Designing an antibody against thioredoxin

The target is a thioredoxin from Flavobacteriales: MKEINNVKEYNTLLSQDKPILLDFYAEWCGPCQALLPVVAELAAKNEAIFEIHKVNVDQQPELAQQFGVRSIPALFFIKNGKVIDQLQGNQPQSVLQEKINKYSAN

The starting binder is an antibody Fv: VH: EVQLQESGPSLVKPSQTLSLTCSVTGDKVTRKAWSWIRKFPGNKLEYMGYIDMFGNTNYHPSLKSRISITRDTSKNQYYLQLNSVTTEDTATYYCASSIMSVWGAGTTVTVSS VL: DIVLTQSPATLSVTPGDSVSLSCRASQSVGKLLHWYQQKSHESPRLLIKYASKRLSGIPSRFSGSGSGTDFTLSINSVETEDFGMYFCQQAVDWHKTFGGGTKLEIK

Predicted starting complex, target first:
């Protein structure tokens, strides 16, 4: 799981065929910090079928604004260049894995 | 470089509202999350709450009925209001970045008749 | 609430001594524990975040260790500028909490 460092890096992900999961977080957000290891494990397990990355809202305010982020943690699923699902707050790993499986299928 | 400065009254009477201002320089108040912390006599620290870059607030449960944290983007300031104070609210009040890597100098507020 | 218990309350040492300060949490906080120093007449200063990550500009004689419920701040060869209060703080809950502090003082 990698940090998205700018809008250009995000746009590069959009050129790939894999669906994307973005985890918007901040260091000051306790629930975000608890979710990060869960998402990192999912990124390792699903690296062949999904691009799973994190975005620090303190460092990437433009991306947060572009996605309409109003609170964190916020999770966005992107497929074919479009946001197809979003989740707010902490999520169980099993819920996230089910959505990864769902959105990686044609 | 971010700098924080508290301002407000040094003396407040019981049952009144304590109002403090934090002036932010070196960054915009809307770009980060900002906290209020207080230190009681006897060196006990209490995290009071924060306002984030989205305008959302999070408060210590013991204060939730009495506390309000707000901001003013045009003045680049954020504020603490604490209603219905008692002598137990006598403390040094700090503003800080939400990760508490940058702190103001603190302002001592005494609550007494 | 997660309670953080710091021990000892006071630690009296001679400059050059190496010391360890303890912080124990009432329930697991994982690695989400931070250490602060507060010298007399100063605001607190963040030293260590996430149990072991020293902030830029903090001397290498400071180190942190631990996870779960037991955490240690170590100072190798205490210097005269190190005397003051040390606080631990958990970052797991919405309402963050601090330990009661350890006073490091000259013997």

The site spans target loop residues Glu27, Trp28, Cys29, Val57, Asp58 and Val69 to Ile72, and helical residues Gly30, Pro31, Gln33 and Ala34. Binder residues carry H: or L: for the heavy or light chain, numbered sequentially along each; unprefixed residues are the target's. All structures and binding effects here are computed, not measured.

Round 1 puts leucine in place of H:Asp52 and aspartate in place of L:Trp94. A large loss is predicted. Originally, H:Asp52 in CDR-H2 lies against Trp28, and L:Trp94 in CDR-L3 against Pro31. The variant cannot be placed reliably. Trading a ring that covers proline for a small charged group may be costly, though either mutation could be responsible.

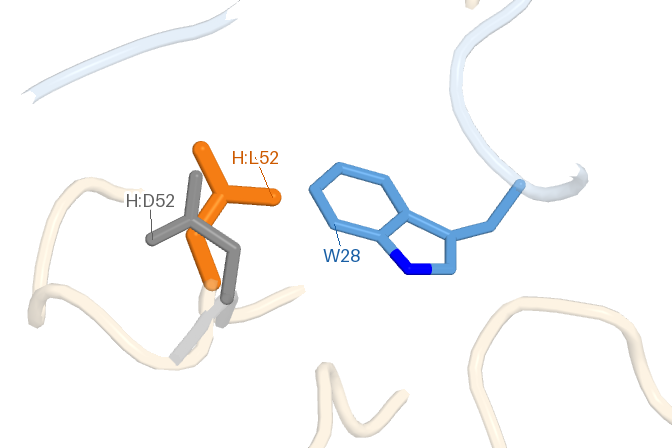
Leucine in place of H:Asp52 near Trp28, overlaid on the earlier pose, with old side chains gray, new ones orange and target residues blue. Here and below, any dashes link polar atoms that lie close in one sampled model; only those that persist from model to model count as bonds in the text.

Round 2, with glutamate in place of H:Asp52 and glutamine in place of H:Ser98, is predicted to be strongly deleterious. Both original residues meet Trp28, the serine from CDR-H3. The new binding geometry is uncertain, but longer side chains might crowd the indole ring.

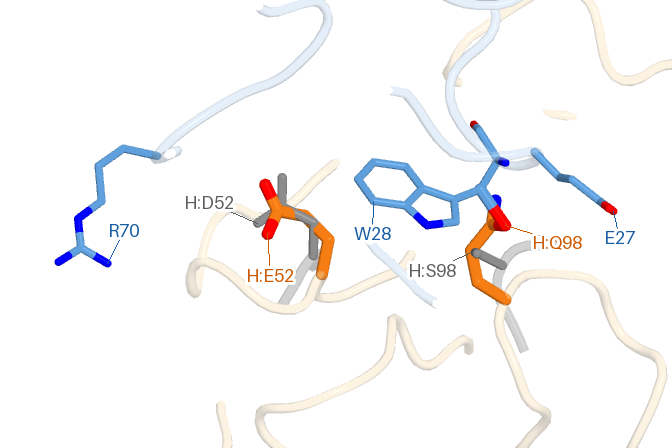
Glutamine in place of H:Ser98 and glutamate in place of H:Asp52, with Glu27, Trp28 and Arg70.

Isoleucine in place of H:Ser98 and arginine in place of L:Lys96 give a predicted loss in round 3. The serine touches Trp28, while the CDR-L3 lysine hydrogen-bonds to its backbone. Both replacements add bulk, a possible reason that no dependable pose emerges.

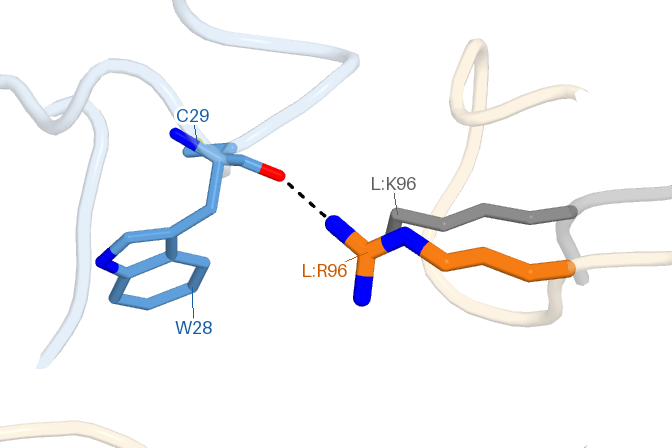
Arginine in place of L:Lys96, with Trp28 and Cys29.

Round 4 tries leucine in place of H:Ser98 and isoleucine in place of L:Tyr50. The predicted loss is large, and the docking is unresolved. Leucine again enlarges a neighbor of Trp28, while isoleucine removes the CDR-L2 ring resting on Gln33. Either could spoil the fit.

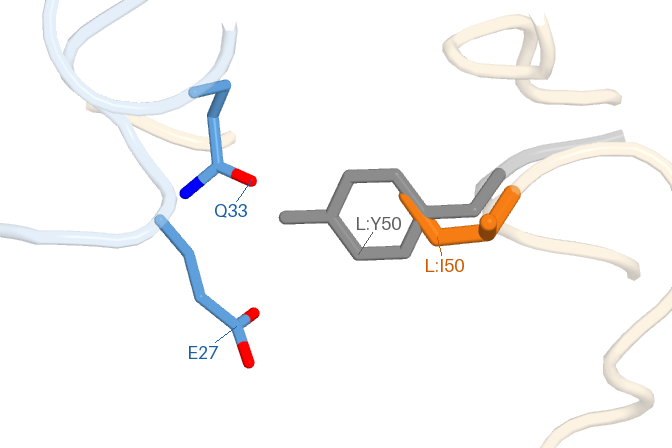
Isoleucine in place of L:Tyr50, overlaid on the earlier pose, with Glu27 and Gln33.

Round 5 introduces glycine in place of H:Lys32 and methionine in place of H:Ile99, and is predicted to be beneficial. In CDR-H1, the lysine only grazes Asp58; glycine grazes both Asp58 and Trp28. In CDR-H3, methionine keeps isoleucine's contacts with Glu27 and Trp28, and its flexible, unbranched chain may fit them better. Meanwhile H:Met53 leaves Asp58 and L:Lys96 loses its hydrogen bond, so the contacts do not readily explain the gain. Both mutations enter the running best.

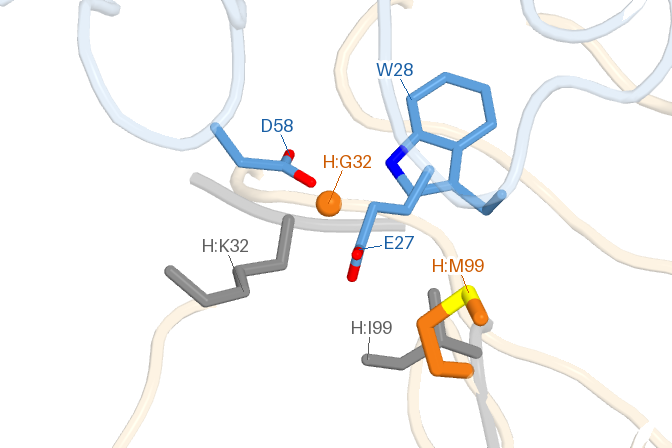
Methionine in place of H:Ile99 and glycine in place of H:Lys32, with Glu27, Trp28 and Asp58.

In round 6, leucine in place of H:Phe54 and serine in place of L:Val92 bring a large predicted loss. The CDR-H2 phenylalanine covers Val69, Arg70, Ser71 and Ile72, whereas the CDR-L3 valine just brushes Gly30 and Pro31. The variant has no trustworthy pose; leucine may be a poor substitute for a broad, flat ring.

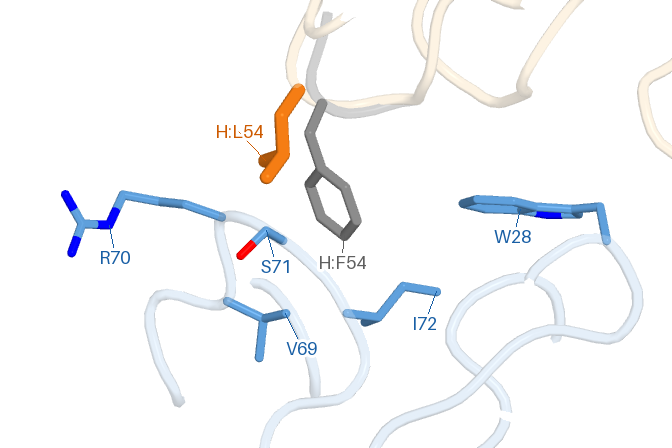
Leucine in place of H:Phe54, overlaid on the earlier pose, with Trp28 and Val69 to Ile72.

Round 7 pairs serine in place of H:Asp52 with isoleucine in place of L:Leu32, and is predicted to be strongly deleterious. The aspartate sits against Trp28 and the CDR-L1 leucine against Gln33. These modest changes leave the pose uncertain, suggesting that exact shape or charge matters at one or both positions.

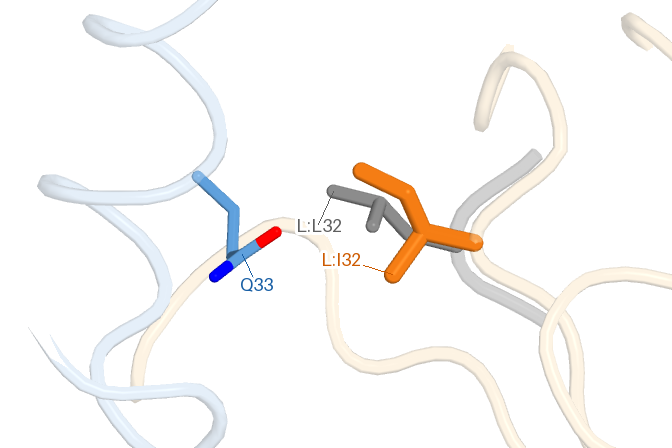
Isoleucine in place of L:Leu32, overlaid on the earlier pose, with Gln33.

Lysine in place of L:Tyr50 and leucine in place of L:Lys96 are predicted to be neutral in round 8. Where tyrosine leans on Glu27, the new lysine forms a salt bridge, but framework residue L:Lys49 loses its own bridge to that glutamate. One ion pair seems simply to replace another. Leucine gives up a faint contact with Trp28. The running best is unchanged.

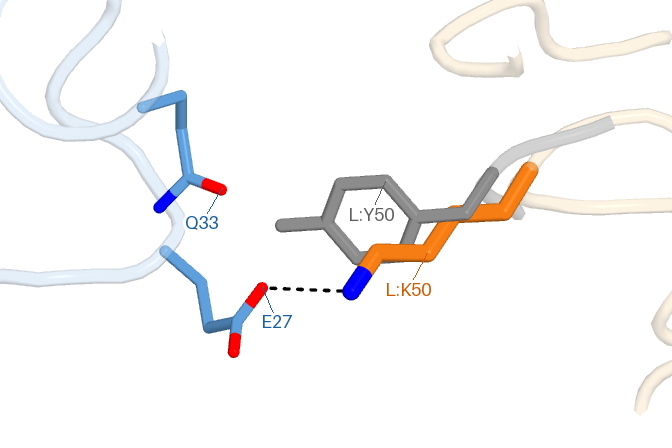
Lysine in place of L:Tyr50, with Glu27 and Gln33.

Round 9 places lysine in place of H:Ala33 and isoleucine in place of L:His95, for a predicted gain. Like the alanine, the CDR-H1 lysine lies against Trp28, but it also hydrogen-bonds to that residue's backbone, although H:Tyr50 loses its contact there. Neither residue at L:95 in CDR-L3 touches the target consistently. The new bond is a plausible but unisolated cause, and both mutations are kept.

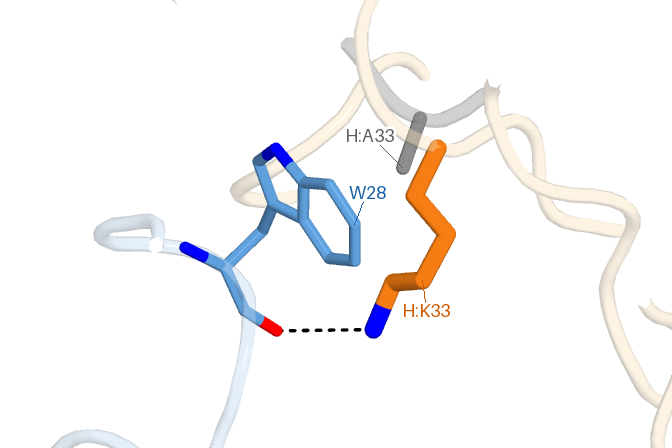
Lysine in place of H:Ala33, with Trp28.

Round 10 uses arginine in place of H:Lys33 and tyrosine in place of H:Phe54, and is predicted to be deleterious. Arginine preserves both the packing and the hydrogen bond at Trp28. Tyrosine retains Val69, Arg70 and Ser71 but loses Ile72, perhaps because accommodating its hydroxyl shifts the ring.

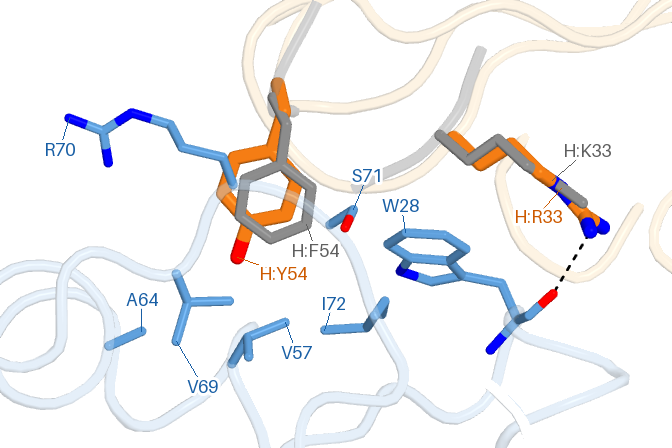
Tyrosine in place of H:Phe54 and arginine in place of H:Lys33, with Trp28, Val57, Ala64 and Val69 to Ile72.

For round 11, tyrosine in place of H:Phe54 comes with glutamate in place of L:Leu32. A large loss is predicted, with no reliable placement. The leucine now rests on Ala34, whose methyl group offers a carboxylate no partner; that mismatch may compound any cost of tyrosine along the Val69 to Ile72 loop.

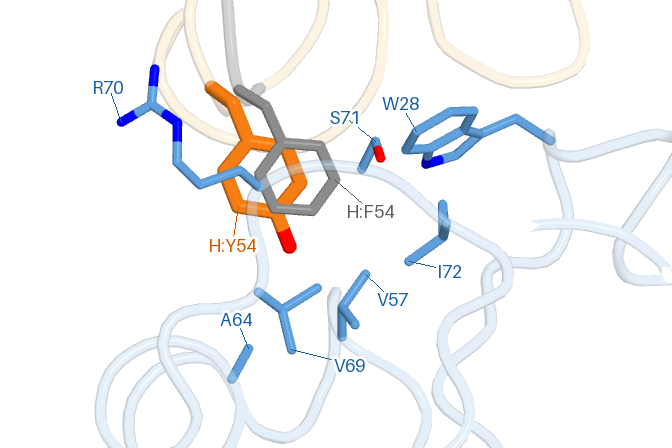
Tyrosine in place of H:Phe54, with Trp28, Val57, Ala64 and Val69 to Ile72.

Round 12, with lysine in place of H:Gly32 and serine in place of H:Phe54, is predicted to be strongly deleterious. Lysine restores the starting residue at a marginal contact with Trp28 and Asp58, while serine removes the ring spanning Val69 to Ile72. Lost nonpolar surface may explain why the model cannot settle on a pose.

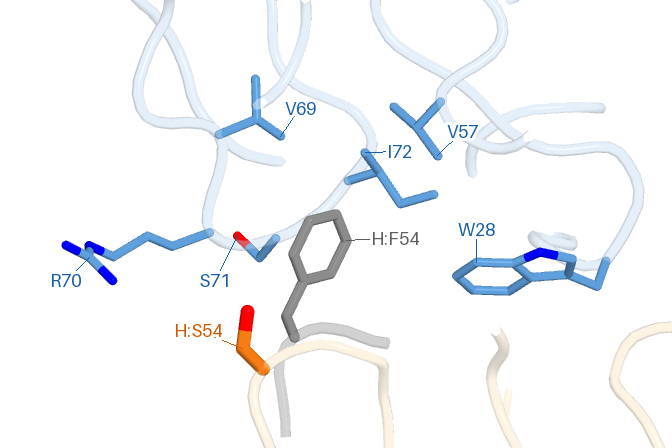
Serine in place of H:Phe54, overlaid on the earlier pose, with Trp28, Val57 and Val69 to Ile72.

Arginine in place of H:Phe54 and phenylalanine in place of L:Ala91 produce a large predicted loss in round 13. The first brings positive charge to a partly nonpolar loop containing Arg70. The second adds bulk in CDR-L3, where alanine skims Gly30. Repulsion or crowding is conceivable, but the pose is too uncertain to tell.

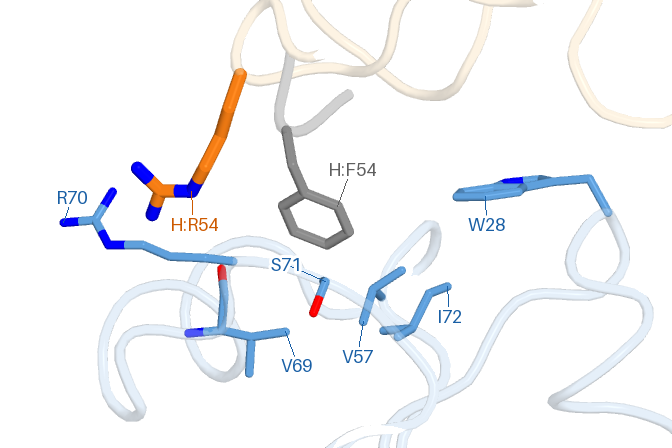
Arginine in place of H:Phe54, overlaid on the earlier pose, with Trp28, Val57 and Val69 to Ile72.

Round 14 tests phenylalanine in place of H:Asp52 and arginine in place of L:Tyr50. The pair is predicted to be strongly deleterious. In the running best, the tyrosine touches Glu27 and Gln33 and hydrogen-bonds to the Glu27 backbone. No credible complex emerges. Since lysine is tolerated at L:50 in round 8, suspicion leans toward losing the aspartate beside Trp28.

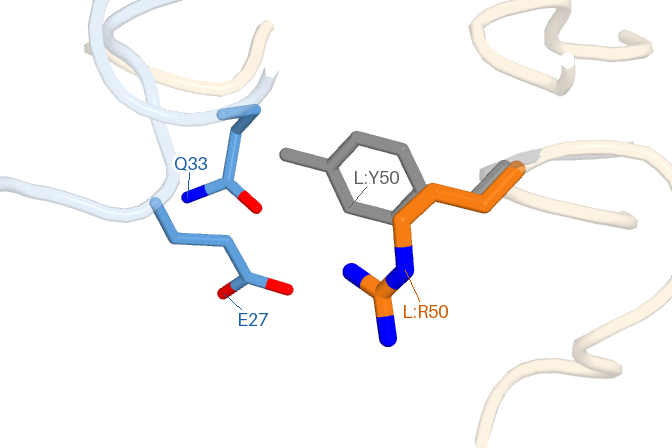
Arginine in place of L:Tyr50, overlaid on the earlier pose, with Glu27 and Gln33.

Round 15 combines glycine in place of H:Asn58 with isoleucine in place of L:Val92, and is predicted to be beneficial. Position H:58 in CDR-H2 has no lasting target contact before or after, and isoleucine brushes Gly30 and Pro31 as valine does. The contacts leave this gain unexplained. Both mutations are carried forward.

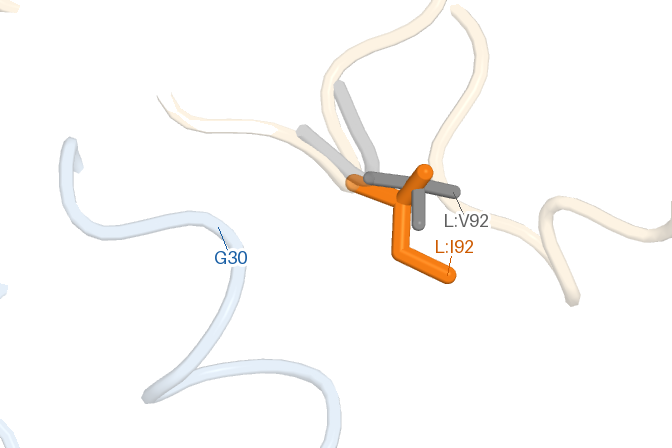
Isoleucine in place of L:Val92, with Gly30.

The overall best combines rounds 5, 9 and 15, with a confidently modelled interface and a large predicted gain over the start: VH: EVQLQESGPSLVKPSQTLSLTCSVTGDKVTRGKWSWIRKFPGNKLEYMGYIDMFGNTGYHPSLKSRISITRDTSKNQYYLQLNSVTTEDTATYYCASSMMSVWGAGTTVTVSS VL: DIVLTQSPATLSVTPGDSVSLSCRASQSVGKLLHWYQQKSHESPRLLIKYASKRLSGIPSRFSGSGSGTDFTLSINSVETEDFGMYFCQQAIDWIKTFGGGTKLEIK

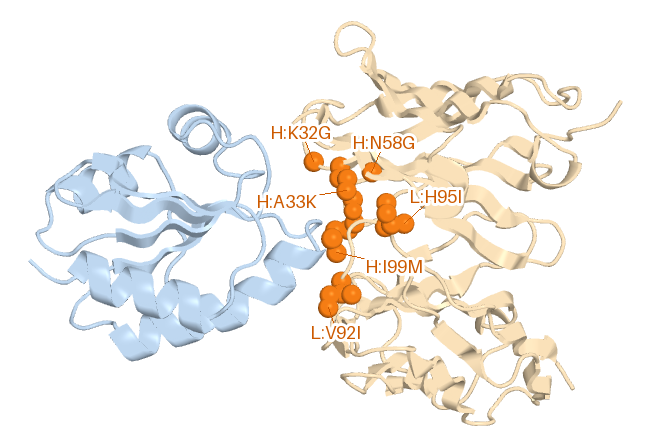
The final complex, with the target pale blue, the binder pale orange and side chains that differ from the start as orange spheres.

The predictions favor a binder that surrounds Trp28. H:Lys33 donates a hydrogen bond to its backbone, while H:Asp52, H:Met53, H:Ser98, H:Met99 and L:Trp94 enclose the residue. That light-chain tryptophan also reaches Cys29, Pro31 and Ile72. Along Val69 to Ile72, they favor the nonpolar aromatic ring of H:Phe54, beside H:Asn56 bonding to the Arg70 backbone. Glu27 suits a positive partner, L:Lys49, together with L:Tyr50, and the helix at Gln33 and Ala34 suits the nonpolar L:Leu32.

The changes to avoid are replacing H:Asp52 or H:Phe54, enlarging H:Ser98, and putting negative charge at L:32 or L:94. Every mutation was tested as part of a pair, so these preferences are inferences, best supported where several different replacements accompany predicted losses.